Scientist: How can a nanobody grip a surface where hydrophobic side chains lie among charged ones? Covering the first kind risks stripping water from the second. Our target is a DUF2442 domain-containing protein from Bacillota.

The target sequence is: MTGDIVRAQPLEDTILEIEYENGEVRVVNITPFLKGSLFEPLKNDSFFRKVFVNEETGTITWPNGADLCPDVLYMHSVPVSYTQKTGRVHRSSSKTGRVQP

The starting nanobody is: QVQLQESGGGLVQAGSSLRLACAATGSTFNIRYMGWYRQAPGKQRGMVAIIATGGGALYADSVKGRFTISRDNAKNTVYLQMNSLKPEDTATYYCHAIQLLGSRPPRPPDGYWGQGTQVTVSS

Colleague: Every structure and outcome here is computed, and none is measured. Numbering runs sequentially along each chain, without an antibody scheme. All substitutions are in the nanobody, and each mutant is compared with the reference, the best design so far.

Scientist: What does Ala52→Leu do in CDR2?

Colleague: Predicted binding is much weaker. Ala52 rests against the target's Val80, and with leucine no convincing bound structure emerges. The space probably cannot hold a larger side chain.

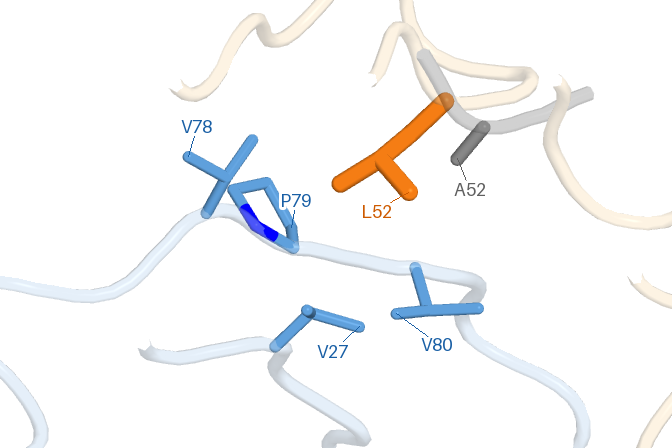
Ala52→Leu near target Val27, Val78, Pro79 and Val80, with the old side chain gray, the new one orange and target residues blue. Each close-up shows one of several predicted models, with close polar atoms joined by dashes; the text goes by what most predictions agree on, which may be fewer bonds.

Scientist: And Tyr33→Thr + Gly56→Glu + Leu58→Met?

Colleague: The calculation strongly disfavors it. Tyr33 in CDR1 lies against the target's Leu11, Glu17, Val27 and Val80 and hydrogen-bonds to that glutamate. In CDR2, Gly56 grazes target Val78 and Pro79, while Leu58 covers target Val28 and Val78. The mutant cannot be placed reliably, so the blame cannot be divided.

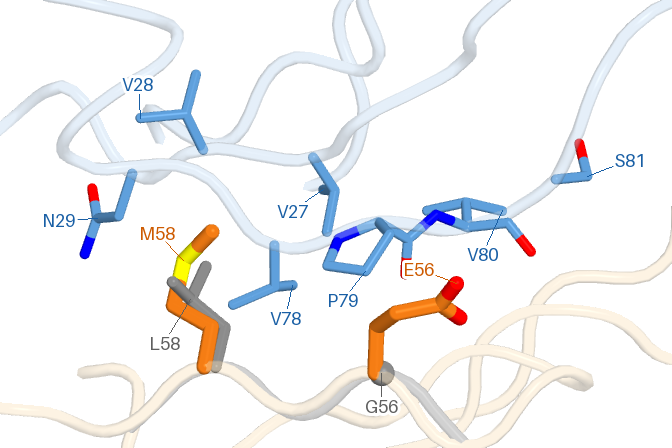
Leu58→Met and Gly56→Glu laid onto the earlier pose, near target Val28, Val78 and Pro79.

Scientist: What about Tyr33→Asn alone?

Colleague: It is predicted to be very damaging, and leaves no dependable complex. Asparagine can form hydrogen bonds, but it is presumably too short and polar to replace a ring spanning the target's Leu11, Val27 and Val80.

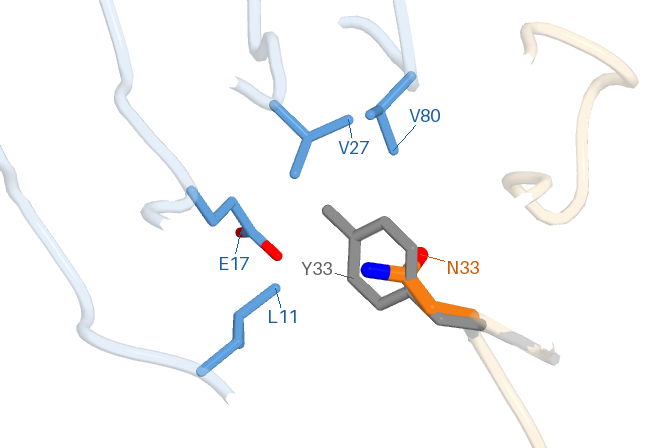
Tyr33→Asn laid onto the earlier pose, among target Leu11, Glu17, Val27 and Val80.

Scientist: How does Thr53→Ile fare in CDR2?

Colleague: Computed binding goes up, and this becomes the reference. Threonine has no lasting contact, whereas isoleucine brushes the target's Val80 and Tyr82. That valine also gains packing from nanobody Arg32 and a backbone-to-backbone hydrogen bond with nanobody Gly54. Arg32 loses its hydrogen bond to target Ser81, and framework Met47 leaves target Asn29. The benefit may come from better seating around Val80.

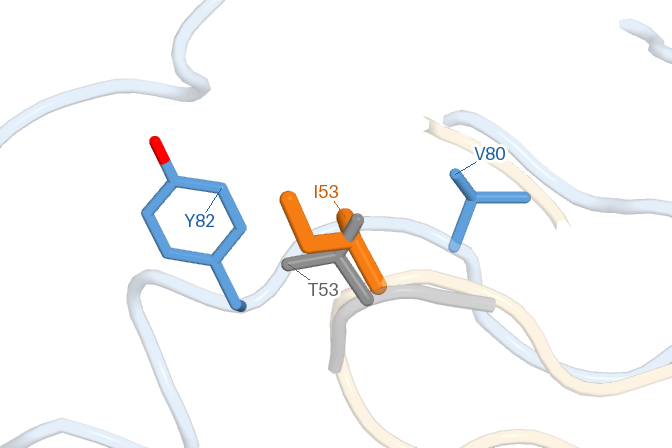
Thr53→Ile beside target Val80 and Tyr82, with the old binder laid onto the new pose.

Scientist: In CDR3, what happens with Ile98→Val + Leu100→Gly + Arg107→Met?

Colleague: That is expected to hurt badly. Ile98 presses on the target's Leu11, which the shorter valine scarcely reaches. Positions 100 and 107 lose their light contacts with target Glu17 and Gln9, respectively. Arg32 and Gly54 also lose their new hold on target Val80, suggesting that trimming this loop loosens its neighbors.

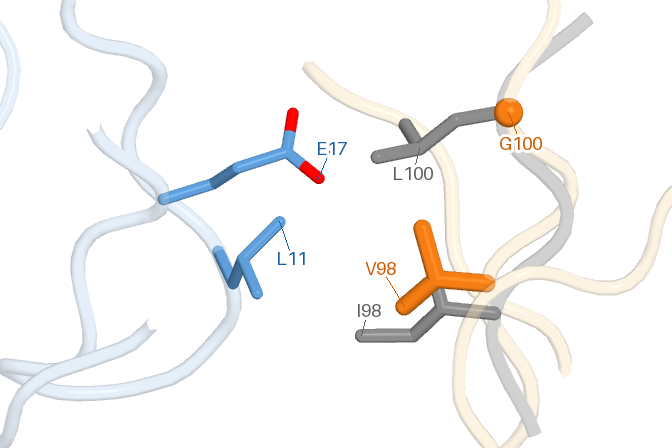
Ile98→Val and Leu100→Gly beside target Leu11 and Glu17.

Scientist: And Ala52→Asp + Gly56→Gln + Ala57→Pro?

Colleague: Computed binding drops sharply, with no trustworthy bound arrangement. The original CDR2 residues lie along the target's Val78, Pro79 and Val80. A carboxylate facing valine could be costly, and proline could distort the backbone, but neither effect is isolated.

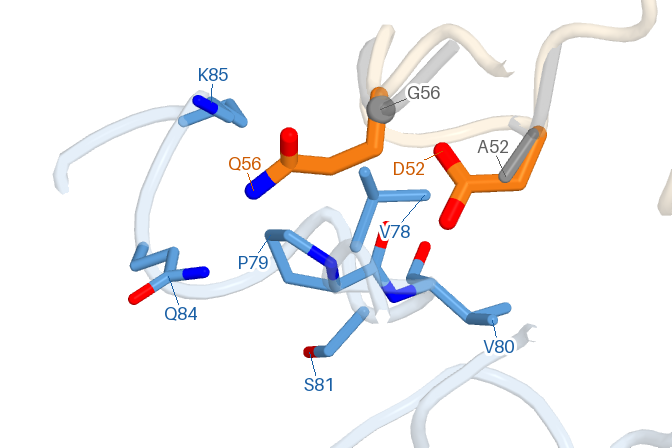
Ala52→Asp and Gly56→Gln laid onto the earlier pose, near target Val78, Pro79, Val80 and Ser81.

Scientist: What of Leu100→Ile + Pro106→Val + Gly111→Lys?

Colleague: This CDR3 mutant is predicted to be advantageous and becomes the reference. Gly111 has no stable partner, but lysine lies against the target's Glu12, forms a salt bridge with it and hydrogen-bonds to the backbone of target Leu11, though it approaches the like-charged target Arg49. Ile100 adds faint contacts with target Gln9 and Leu11, and position 106 stays unengaged. Nanobody His96 gains a hydrogen bond to target Glu12, while Ile50 leaves target Ile15. Lysine is a plausible contributor, but all three substitutions arrive together.

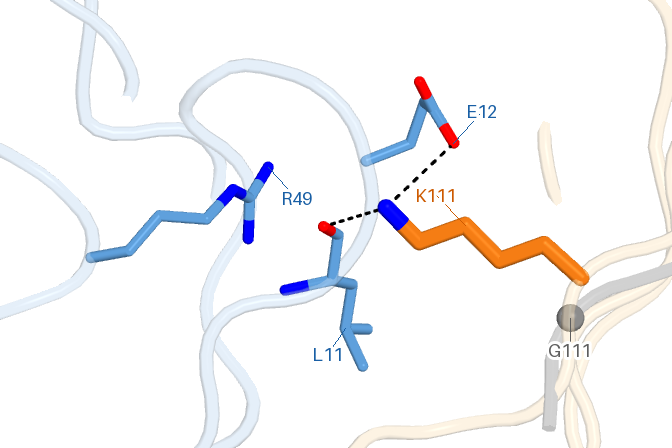
Gly111→Lys with target Leu11, Glu12 and Arg49.

Scientist: What does Ile53→Phe do?

Colleague: Predicted binding is weaker. Both side chains only skim the target's Val80, and nanobody Ile50 even regains target Ile15, so the contacts do not explain the decline.

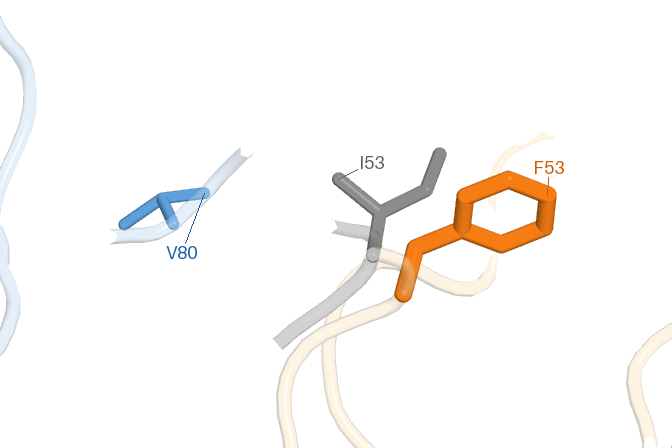
Ile53→Phe beside target Val80.

Scientist: How about Ala52→Ser + His96→Leu + Ile100→Arg?

Colleague: It is heavily disfavored by the calculation, which finds no credible complex. Leucine cannot keep histidine's hydrogen bond to target Glu12, serine brings a hydroxyl toward target Val80, and arginine adds bulk and charge near target Leu11. Any of these might matter.

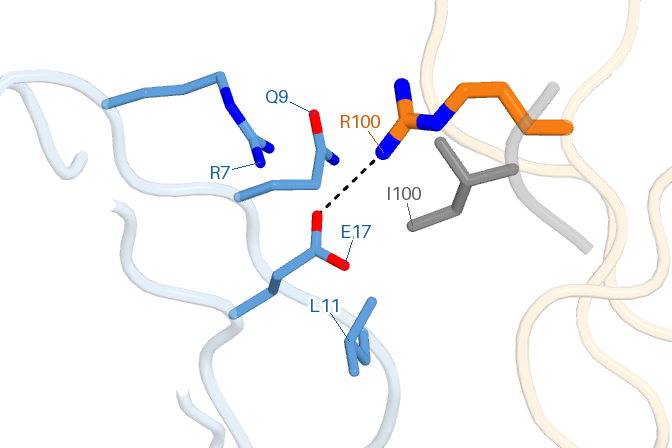
Ile100→Arg with target Arg7, Gln9, Leu11 and Glu17.

Scientist: And Gly56→Ser + Ser103→Arg + Pro105→Lys?

Colleague: Computed binding goes far down. Ser56 makes more contact than glycine, meeting the target's Val78 and hydrogen-bonding to its Pro79 backbone. In CDR3, position 103 loses a slight touch on target Arg7, and neither new positive charge finds a steady partner. Nanobody Leu58 trades target Val27 for Asn29, and Ile50 regains target Ile15. These mixed changes do not account for so large a loss.

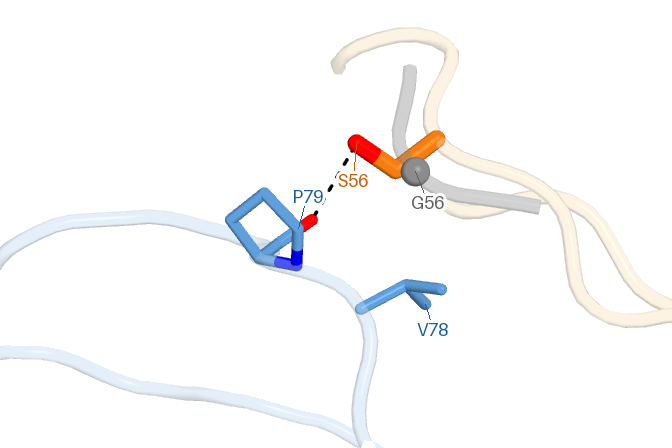
Gly56→Ser beside target Val78 and Pro79.

Scientist: What happens with Ile53→Ser?

Colleague: It is expected to hurt. The light contact with target Val80 disappears, although Ile50 again recovers target Ile15. With threonine, serine and phenylalanine all behind isoleucine, a medium-sized aliphatic side chain seems to suit this position.

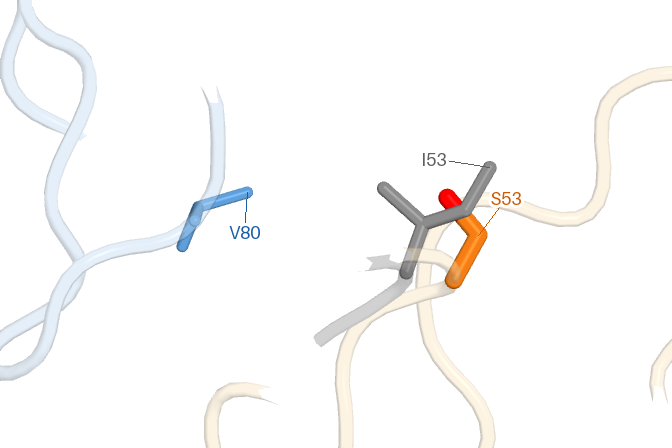
Ile53→Ser beside target Val80.

Scientist: And Tyr33→Val?

Colleague: The calculation disfavors it. Valine only grazes the target's Leu11 and Val27 and gives up Glu17 and Val80. Nanobody Ile50 returns to target Ile15, but hydrophobic character at 33 apparently cannot replace tyrosine's reach and hydroxyl.

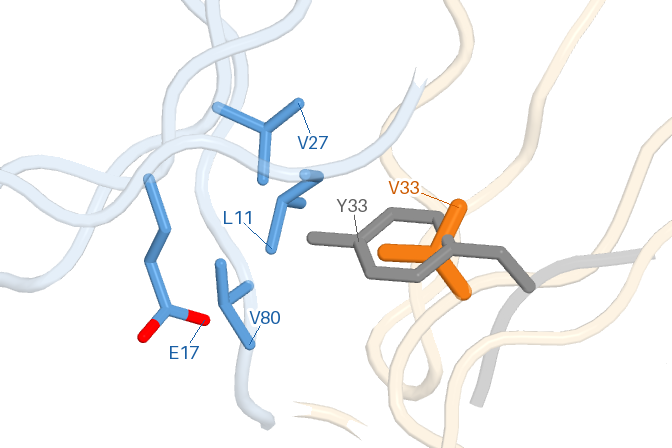
Tyr33→Val among target Leu11, Glu17, Val27 and Val80.

Scientist: What about Tyr33→Trp + Ile100→Asn + Ser103→Gln?

Colleague: Predicted binding is far weaker. Tryptophan keeps the target's Leu11, Val27 and Val80 and adds packing and a hydrogen bond with its Tyr82, but abandons its Glu17. Positions 100 and 103 lose their light contacts. The nanobody shifts, gaining among other things a salt bridge from framework Arg45 to target Glu12, while His96 loses its hydrogen bond there and Leu58 leaves target Val28. The larger ring may force this rearrangement, though it is not tested alone.

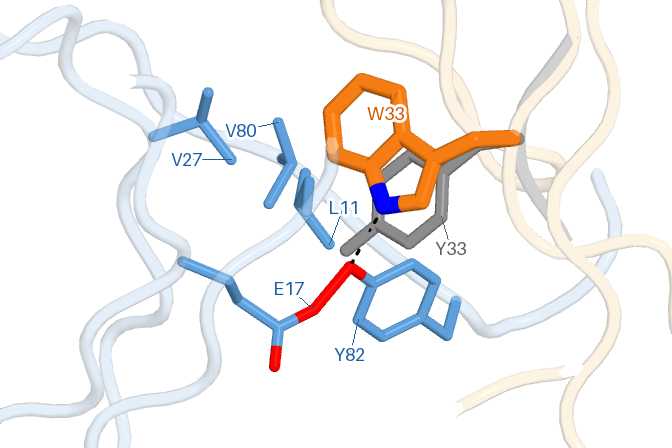
Tyr33→Trp with target Leu11, Glu17, Val27, Val80 and Tyr82, the old binder laid onto the new pose.

Scientist: How does Thr28→Val + Ser103→Arg + Pro109→Ala fare?

Colleague: Predicted binding is stronger, making this the reference. In a shifted pose, Arg103 lies along the target's Arg7 and Glu19, and a salt bridge to the glutamate perhaps offsets repulsion between the arginines. Position 109 releases target Gln9, which nanobody Val106 takes up through packing and a backbone hydrogen bond. Ile50 regains target Ile15, and position 28 in CDR1 has no steady contact either way. Ser103→Arg also appears in an earlier, strongly disfavored mutant, so its value seems to depend on the accompanying substitutions.

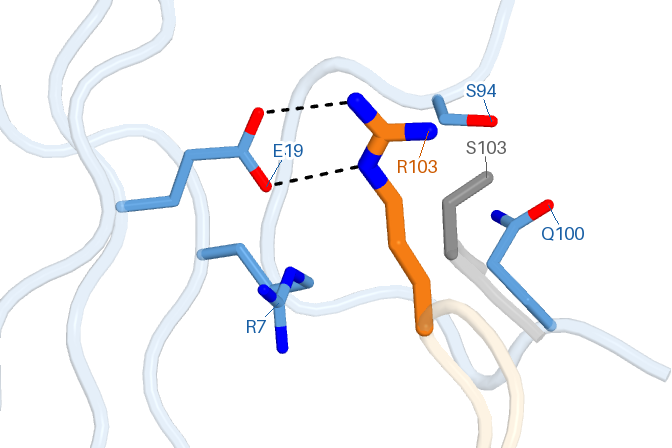
Ser103→Arg near target Arg7 and Glu19, with the old binder laid onto the new pose.

Scientist: And Ala57→Lys + Ile98→Tyr + Arg103→Lys?

Colleague: Computed binding goes down. Lys103 keeps the salt bridge to target Glu19 but no longer lies against that residue. Tyr98 retains target Leu11 and adds packing and a hydrogen bond to the backbone at target Glu12, while nanobody Lys111 loses its bond to the Leu11 backbone. Position 57 still just brushes target Val78. The losses may outweigh the additions.

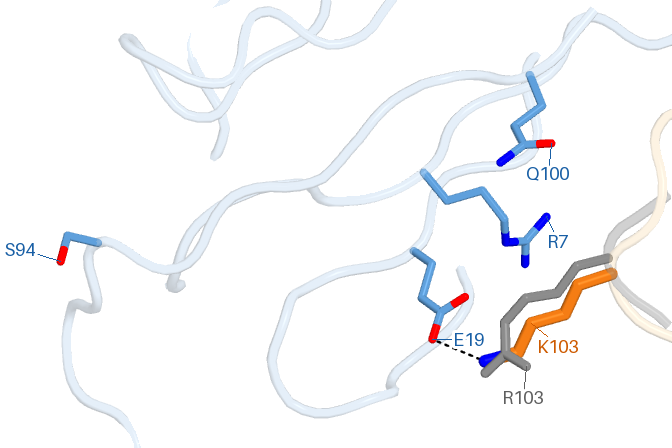
Arg103→Lys near target Arg7 and Glu19.

Scientist: What does Tyr33→Lys + Leu58→Tyr + Val106→His do?

Colleague: It is predicted to be severely damaging, and no reliable placement results. Lysine puts a charge where the ring covers hydrophobic residues. The other substitutions alter Leu58's fit against target Val27, Val28 and Val78 and Val106's against target Gln9, so the cause may be shared.

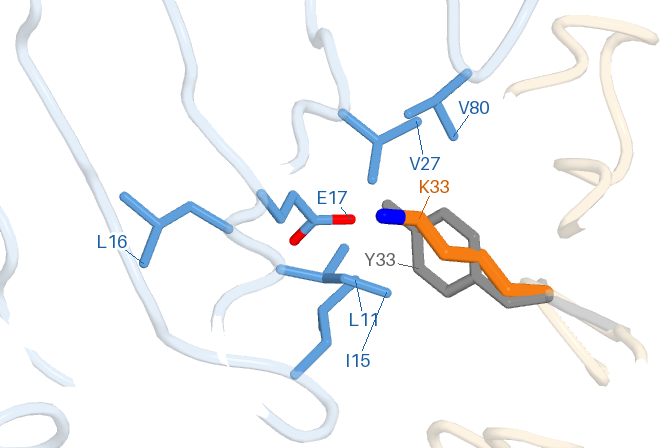
Tyr33→Lys laid onto the earlier pose, near target Leu11, Glu17, Val27 and Val80.

Scientist: And Tyr33→His + Gly54→Ser + Ile98→Arg?

Colleague: That is expected to hurt greatly, and the bound structure is uncertain. Histidine may fall short of target Glu17, serine may disturb Gly54's backbone bond to target Val80, and arginine brings charge to the contact with target Leu11. Their effects cannot be separated.

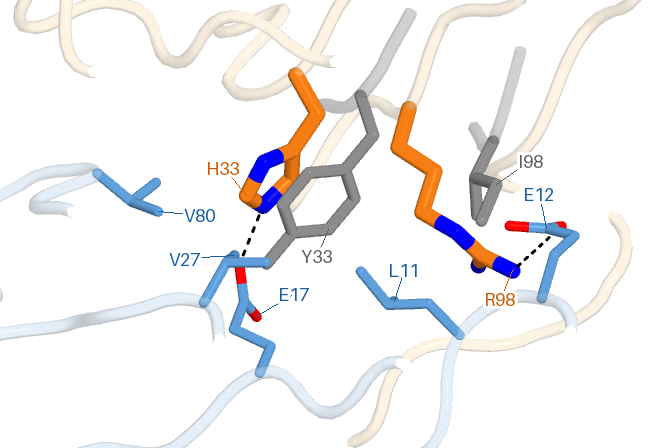
Tyr33→His and Ile98→Arg with target Leu11, Glu12, Glu17, Val27 and Val80.

Scientist: Which design comes out best overall?

Colleague: The one carrying Thr28→Val + Thr53→Ile + Leu100→Ile + Ser103→Arg + Pro106→Val + Pro109→Ala + Gly111→Lys. Its predicted binding is much stronger than the starting design's, and its interface is modelled with confidence.

Its sequence is: QVQLQESGGGLVQAGSSLRLACAATGSVFNIRYMGWYRQAPGKQRGMVAIIAIGGGALYADSVKGRFTISRDNAKNTVYLQMNSLKPEDTATYYCHAIQILGRRPVRPADKYWGQGTQVTVSS

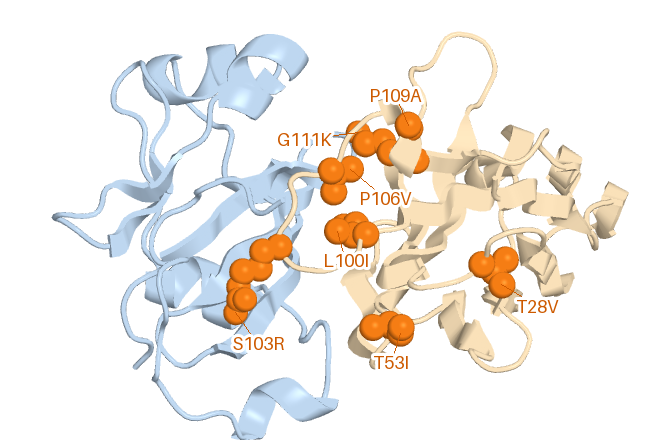
The final complex, with the target pale blue, the binder pale orange and side chains that differ from the start as orange spheres.

Scientist: So what does this target want from a binder?

Colleague: The predictions favor a close-fitting hydrophobic center flanked by paired charges. Nanobody Tyr33 covers the target's Leu11, Val27 and Val80 while hydrogen-bonding to its Glu17. Around target Val80, they favor a small Ala52, an aliphatic Ile53 and Gly54's backbone bond. Leu58 covers the target's valines, Ile98 its Leu11, and Met47 and Ile50 its Ile15.

Arg32, Arg103 and Lys111 pair with the target's Glu17, Glu19 and Glu12, respectively, and Tyr37, His96 and Trp113 surround that last glutamate. Val106 holds target Gln9. The support for Arg103, Val106 and Lys111 comes only from combined substitutions.

The predictions argue against replacing Tyr33, enlarging Ala52, making position 53 polar or aromatic, and, less certainly, trimming CDR3's hydrophobic side chains or adding charges with no partner in reach.